A histidine stood at the rim of our site, beside a hydrophobic patch and a loop rich in aspartate. The target was ClpS, the ATP-dependent Clp protease adapter protein from Shewanella sp.

Target sequence: MGKTGNIEHVEERVESELMPPSMYKVILNNDDYTPMDFVIEVLQIFFRKNEQEATDIMLTIHHQGKGICGIFPYGIAETKVIQVNQFARQNQHPLLCSLEKA

Starting nanobody: QVQLQESGGGLVQPGGSLRLSCAASGFISRITFLSWVRQAPGEGREWVSSIIWGSGSTYYADSVKGRFTIARDNVKNTLYLLMDSLKSDDTAVYYCARDGLNRGHYVSWGQGTQVTVSS

Folding the sequences together gives this model.
Amino acid sequence: MGKTGNIEHVEERVESELMPPSMYKVILNNDDYTPMDFVIEVLQIFFRKNEQEATDIMLTIHHQGKGICGIFPYGIAETKVIQVNQFARQNQHPLLCSLEKA
Amino acid sequence: QVQLQESGGGLVQPGGSLRLSCAASGFISRITFLSWVRQAPGEGREWVSSIIWGSGSTYYADSVKGRFTIARDNVKNTLYLLMDSLKSDDTAVYYCARDGLNRGHYVSWGQGTQVTVSS
């Protein structure tokens, strides 16, 4: 009675190679100098939030130090970060947008 | 930039009423967040009340709830603070201010208007 030999399994390689992209949180960070209304404007322009949603996220940043603006695949998240930071600097505000892996 | 100018302060007896005005020049959008802030002699600045310009949503410090009313007039571009049942503790210079993102920070101010509550 010998040991069982190796049994070759045929697996569909296609399914094992399909992985969802990593998702990233796009975050706005608190500072002492950016106006509240500018933050609401950023959330409406770049993250398509309505006034209530944007106000709620702004108040979260105000009270807790940061707020999540959305969750996106890396390429989109990076583009949002770049666009928001450029917009803020063009308007002479120090507002910092960053990303974190979700 | 928004420029702010307060008026309407004065001397009033306890239990009295006053209406403060803040004339705003420059662009005020529907999403602008404006506040009344006060400073008593020898003390730090104290937040009193806020309004979101477009929606009219209002917020009040516990010390003034039920006595003070914040309001705005879109046609005159003017912010108001209606103060009733005034107490000596309400004596301060009152400022109209544009809110900063961080708590307790304001990005622009008017020059202030003095309210004095004494008998």

Every effect on binding described here, like every structure, was computed rather than measured. Numbering runs sequentially along each chain, not by an antibody scheme. Each candidate carried two replacements in the nanobody's binding loops (CDRs) and was compared with the baseline, the best design up to that point.

## Candidate 1

We began with threonine in place of Ile31 in CDR1 and lysine in place of His105 in CDR3. The starting design had no reliable pose, so the old contacts were unknown. Predicted affinity increased, and this became the baseline. Thr31 rested against target Ile40 and Glu51, and Lys105 against target Asp32. A small polar group and a positive charge plausibly suited those acidic neighbours.

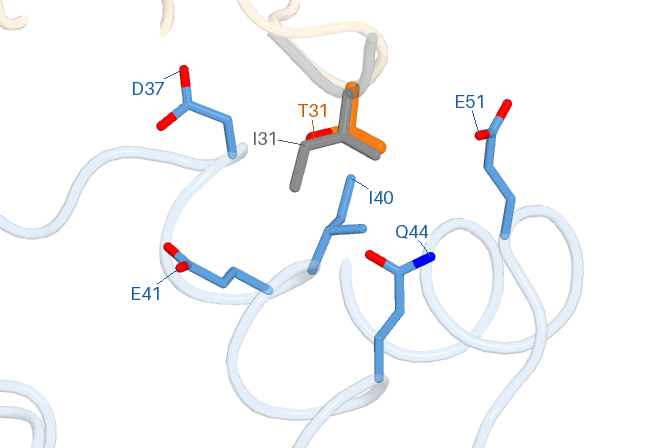
Threonine (orange) in place of Ile31 (gray), with target residues including Ile40 and Glu51 in blue. These views use one predicted model apiece and draw its polar contacts as dashes; the discussion ignores those that don't recur across predictions.

## Candidate 2

Next came histidine in place of Leu101 and asparagine in place of Arg103, both in CDR3. Leu101 had nestled among target Asn30, Thr34, Val39, Met58 and Ile61, while Arg103 met target His62 and His63. This was a far poorer predicted binder, with no dependable pose. Polar histidine probably fitted badly in leucine's largely hydrophobic pocket.

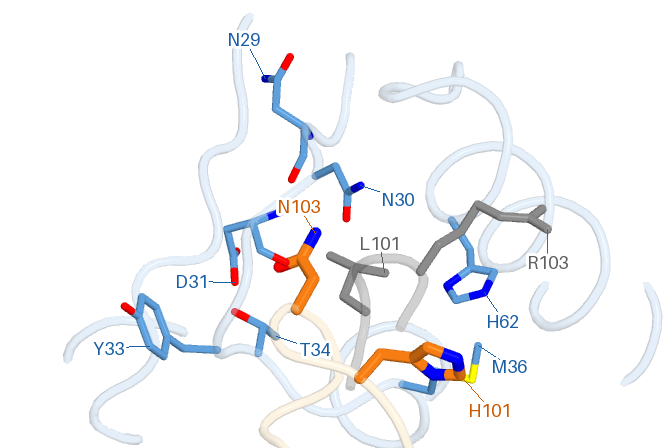
Histidine 101 and asparagine 103, overlaid on the baseline pose near target Asn30, Thr34 and His62.

## Candidate 3

Isoleucine returned in place of Thr31, which had touched target Ile40 and Glu51, alongside tyrosine in place of Arg103, the neighbour of target His62 and His63. Predicted affinity decreased sharply, and the pose became uncertain. Lys105 alone evidently could not offset this pair.

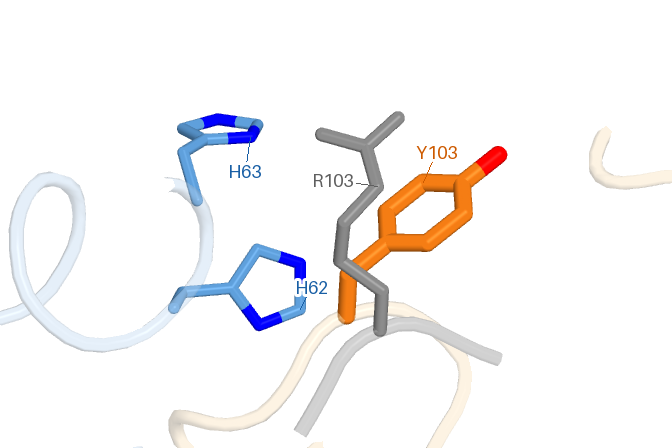
Tyrosine in place of Arg103, overlaid on the baseline pose beside target His62 and His63.

## Candidate 4

Here we had glutamate in place of Gly100 and valine in place of the pocket residue Leu101. The glycine had only grazed target Thr34, Pro35, Met36 and His62. The candidate was predicted to bind far more weakly and could not be placed reliably. Glutamate may have lacked room, or valine may have been too short for the pocket.

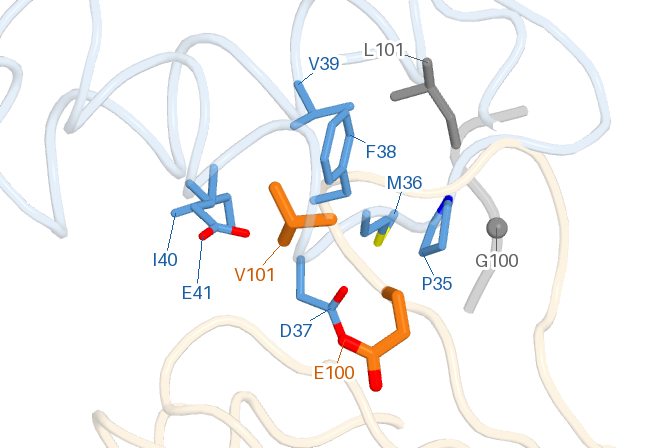
Glutamate 100 and valine 101, overlaid on the baseline pose near target Pro35, Met36 and Val39.

## Candidate 5

This candidate put asparagine in place of Arg30 and leucine in place of Asn102. Arg30 had formed a salt bridge from CDR1 to target Glu51, and Asn102 had hydrogen-bonded to target Asn30, Asp31 and Asp32. The pair was predicted to be strongly deleterious, leaving no trustworthy pose. Losing a charge and a polar side chain opposite acidic residues was a likely cause.

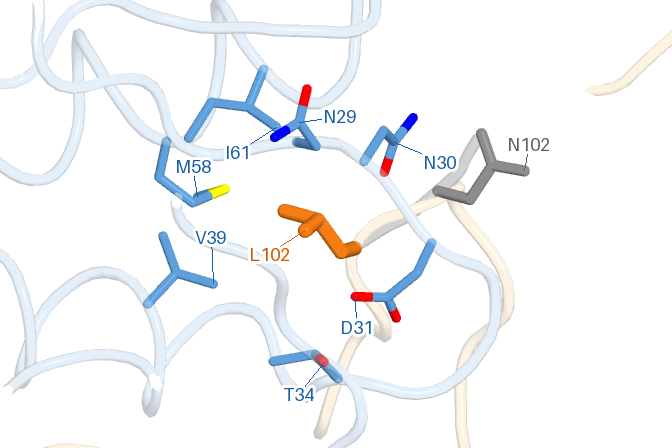
Leucine in place of Asn102, with target Asn30, Asp31 and Thr34.

## Candidate 6

Threonine went in place of Asp99, and arginine in place of Gly100. Asp99 had lain against target Met36 and shared a backbone hydrogen bond with it, while the glycine brushed the same residue. Predicted affinity decreased steeply. No clear pose emerged, perhaps because arginine crowded the backbone's close approach.

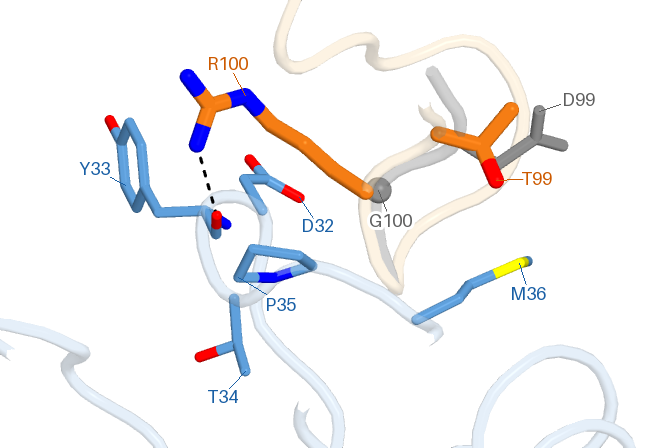
Threonine 99 and arginine 100, with target Asp32 through Met36.

## Candidate 7

Now came asparagine in place of Asp99, beside target Met36, and arginine in place of Asn102, which had bonded to the target's acidic loop. This candidate was predicted to bind more tightly and became the baseline.

Asn99 kept the Met36 contacts. Arg102 retained backbone hydrogen bonds with target Asn30 and Asp31 and added a salt bridge to Asp32. Elsewhere, binder Arg103 gained a backbone hydrogen bond to target His62, while binder Thr32 lost its packing against target Asp37. Both replacements made CDR3 more positive, which probably suited this acidic surface.

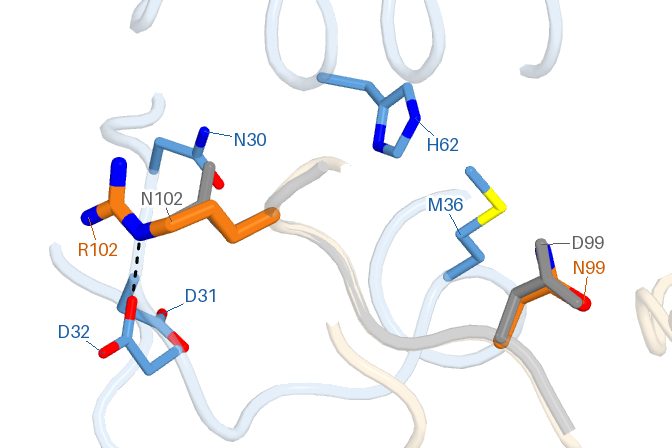
Asparagine 99 and arginine 102, with target Asn30, Asp31, Asp32 and Met36.

## Candidate 8

Arginine appeared again in place of Gly100, now with methionine in place of Val107. Valine had leaned on target Pro35, which the glycine skimmed. These replacements were predicted to weaken binding greatly, and no firm pose remained. A second loss with Arg100 pointed toward crowding there.

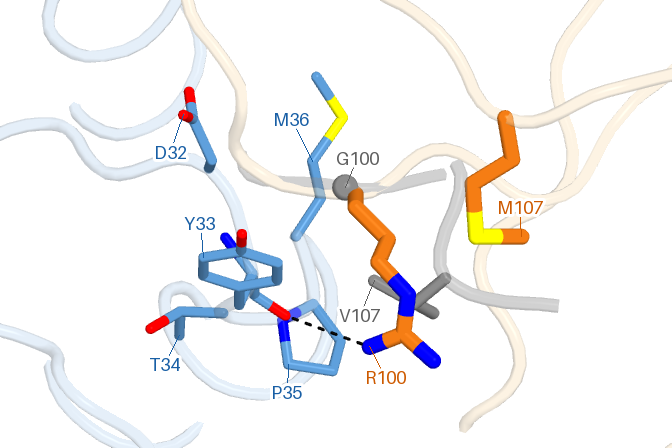
Arginine 100 and methionine 107, with target Tyr33, Thr34 and Pro35.

## Candidate 9

Serine in place of Ile52, in CDR2, accompanied isoleucine in place of Gly100. The old residues had made only glancing contacts, Ile52 with target Thr55 and Gly100 around target Pro35. The result was a much poorer predicted binder without a settled pose. Acidic, basic and hydrophobic side chains at position 100 had now all accompanied losses, suggesting a need for glycine's small size or flexibility.

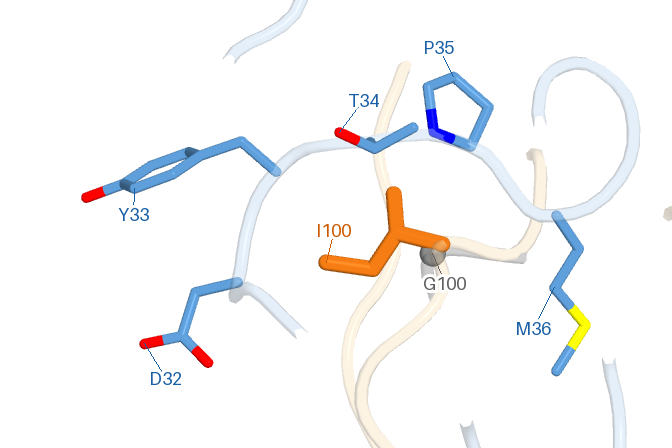
Isoleucine in place of Gly100, with target Thr34, Pro35 and Met36.

## Candidate 10

Histidine stood in place of Thr32, which had hydrogen-bonded to target Asp37, and tyrosine in place of Leu101, which had reached target Val39, Met58 and Ile61. Predicted affinity decreased greatly, and contacts could not be assigned. Like histidine and valine at position 101, tyrosine may have mismatched the pocket, though losing Thr32 could also have mattered.

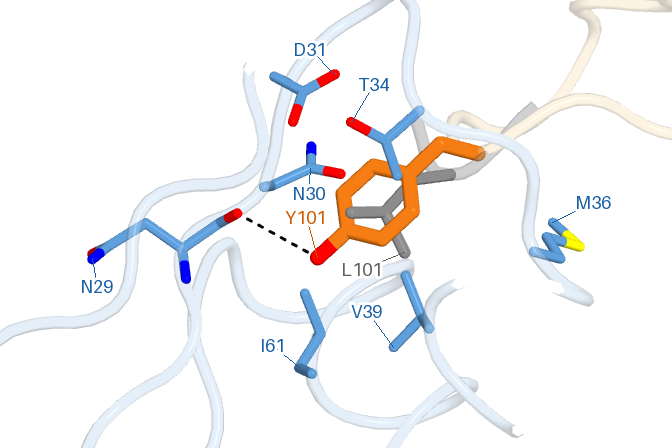
Tyrosine in place of Leu101, with target Thr34, Val39 and Ile61.

## Candidate 11

We then had proline in place of Arg103 and threonine in place of Val107. Arg103 had touched target His62 and made a backbone hydrogen bond to it, and Val107 had met target Pro35. The pair was predicted to strengthen binding greatly and was carried forward.

Pro103 still lay against His62, without the hydrogen bond, and Thr107 against Pro35. Binder Thr32 regained its packing against target Asp37. These contacts hardly explained so large a gain, but proline may have stiffened CDR3 in a suitable shape.

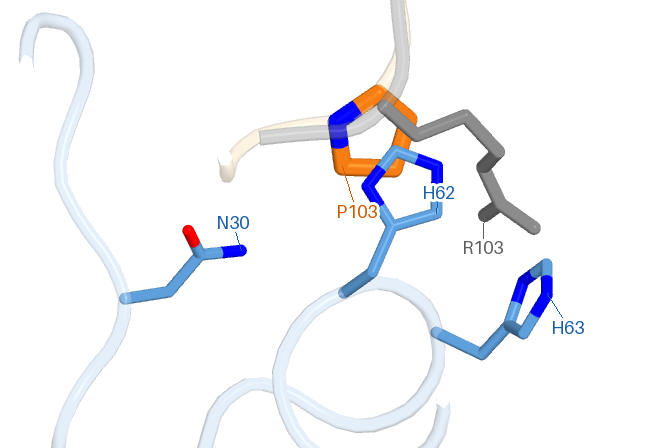
Proline in place of Arg103, with target Asn30, His62 and His63.

## Candidate 12

Leucine in place of Phe33 came with tyrosine in place of Pro103, the partner of target His62. From CDR1, Phe33 had covered target Met36, Ile40, Thr55, Met58 and Leu59. The candidate was predicted to bind much more weakly, with no credible pose. Leucine may have underfilled that broad patch, or CDR3 may have loosened without proline.

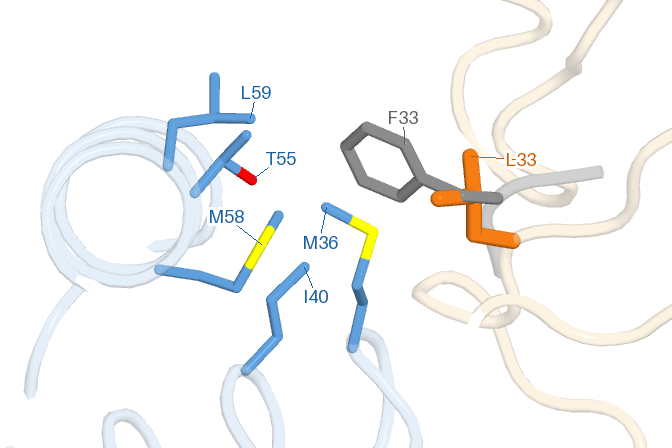
Leucine in place of Phe33, with target Met36, Ile40, Met58 and Leu59.

## Candidate 13

Histidine in place of Arg30 and lysine in place of Arg102 changed the salt-bridge partners of target Glu51 and Asp32, respectively. Predicted affinity decreased. His30 offered Glu51 only a hydrogen bond, while Lys102 kept its salt bridge but lost the backbone bond to target Asp31. Either loss could have been responsible.

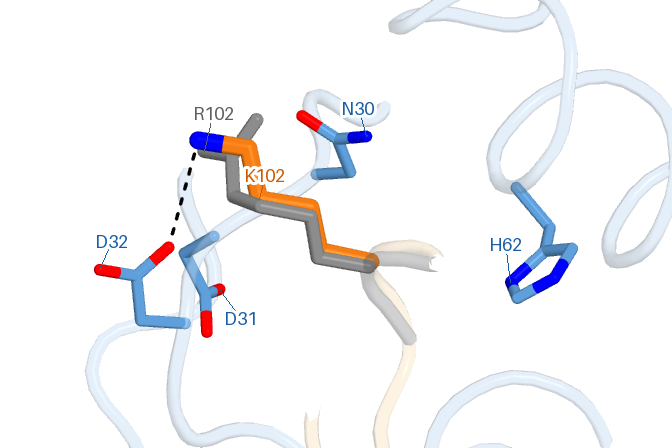
Lysine in place of Arg102, with target Asn30, Asp31 and Asp32.

## Candidate 14

Tryptophan went in place of Arg30, opposite target Glu51, and isoleucine in place of Asn99, against target Met36. This was predicted to be highly deleterious. Ile99 preserved the Met36 contacts, but Trp30 found no steady partner. Binder Thr31 let go of target Glu51, and binder Thr32 of target Asp37. The nanobody's Ile52 and Phe33 picked up those partners, suggesting an unfavorable shift around CDR1.

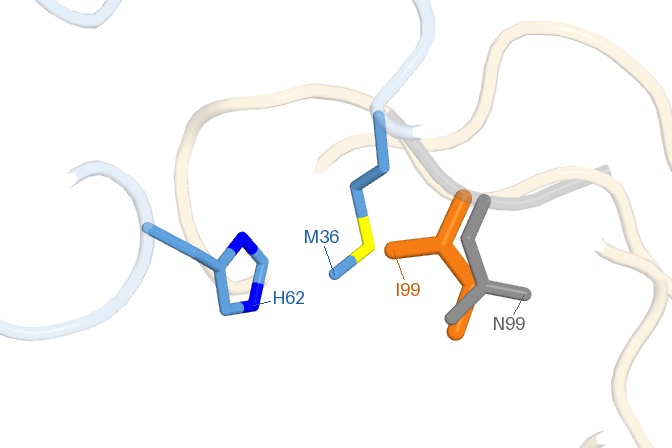
Isoleucine in place of Asn99, with target Met36 and His62.

## Candidate 15

Asparagine in place of Ile52, which had brushed target Thr55, joined leucine in place of Thr107, which had rested on target Pro35. This was a far poorer predicted binder. Asn52 still grazed Thr55, Leu107 added target Tyr33, and binder Lys105 gained a salt bridge to target Asp32. Binder Thr32 lost its packing against target Asp37, but the contacts left so large a drop unexplained.

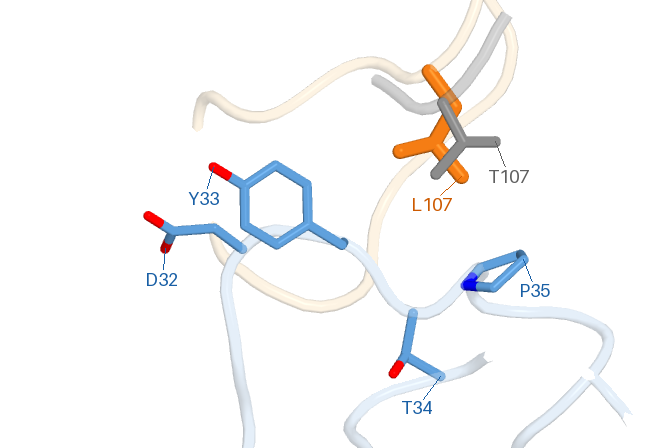
Leucine in place of Thr107, with target Tyr33 and Pro35.

## Candidate 16

Alanine went in place of Arg30, the partner of target Glu51, and glutamine in place of Phe33, which had spanned the target's hydrophobic patch. The pair was predicted to weaken binding severely. Ala30 made no lasting contact, and Gln33 scarcely reached target Met36. Binder Thr107 gained target Tyr33, while binder Thr32 lost packing against target Asp37. Removing both salt bridge and aromatic ring probably loosened CDR1.

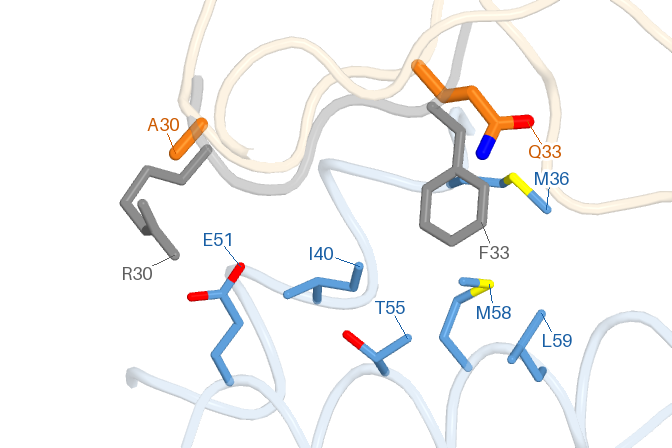
Alanine 30 and glutamine 33, with target Met36, Ile40, Glu51 and Met58.

## The design and its target

Candidate 11 was the best overall, predicted to bind far more tightly than the start and with a confidently modelled interface. It carried the replacements Thr31, Asn99, Arg102, Pro103, Lys105 and Thr107.

Final sequence: QVQLQESGGGLVQPGGSLRLSCAASGFISRTTFLSWVRQAPGEGREWVSSIIWGSGSTYYADSVKGRFTIARDNVKNTLYLLMDSLKSDDTAVYYCARNGLRPGKYTSWGQGTQVTVSS

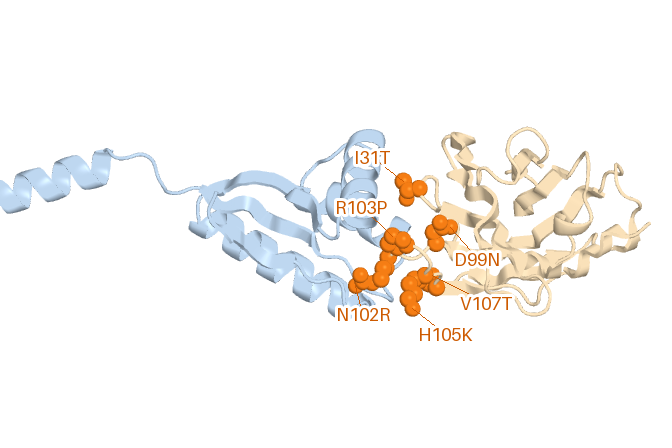
The final complex, with the target pale blue, the binder pale orange and side chains that differ from the start as orange spheres.

What did ClpS want from a binder? Because replacements came in pairs, individual preferences remained inferences. The predictions favored two hydrophobic anchors: Leu101 in the pocket by target Val39, Met58 and Ile61, and aromatic Phe33 across the adjoining patch. They favored glycine at 100 and proline at 103, in a loop whose residues 99, 101 and 102 bonded backbone to backbone with the target.

Around that core, they favored arginines at 30 and 102, facing target Glu51 and Asp32, while the unchanged Arg98 paired with target Asp37. Small, polar threonines suited positions 31, 32 and 107. The predictions argued against adding a side chain at 100, reshaping either anchor, or removing positive charge opposite the target's acidic rim.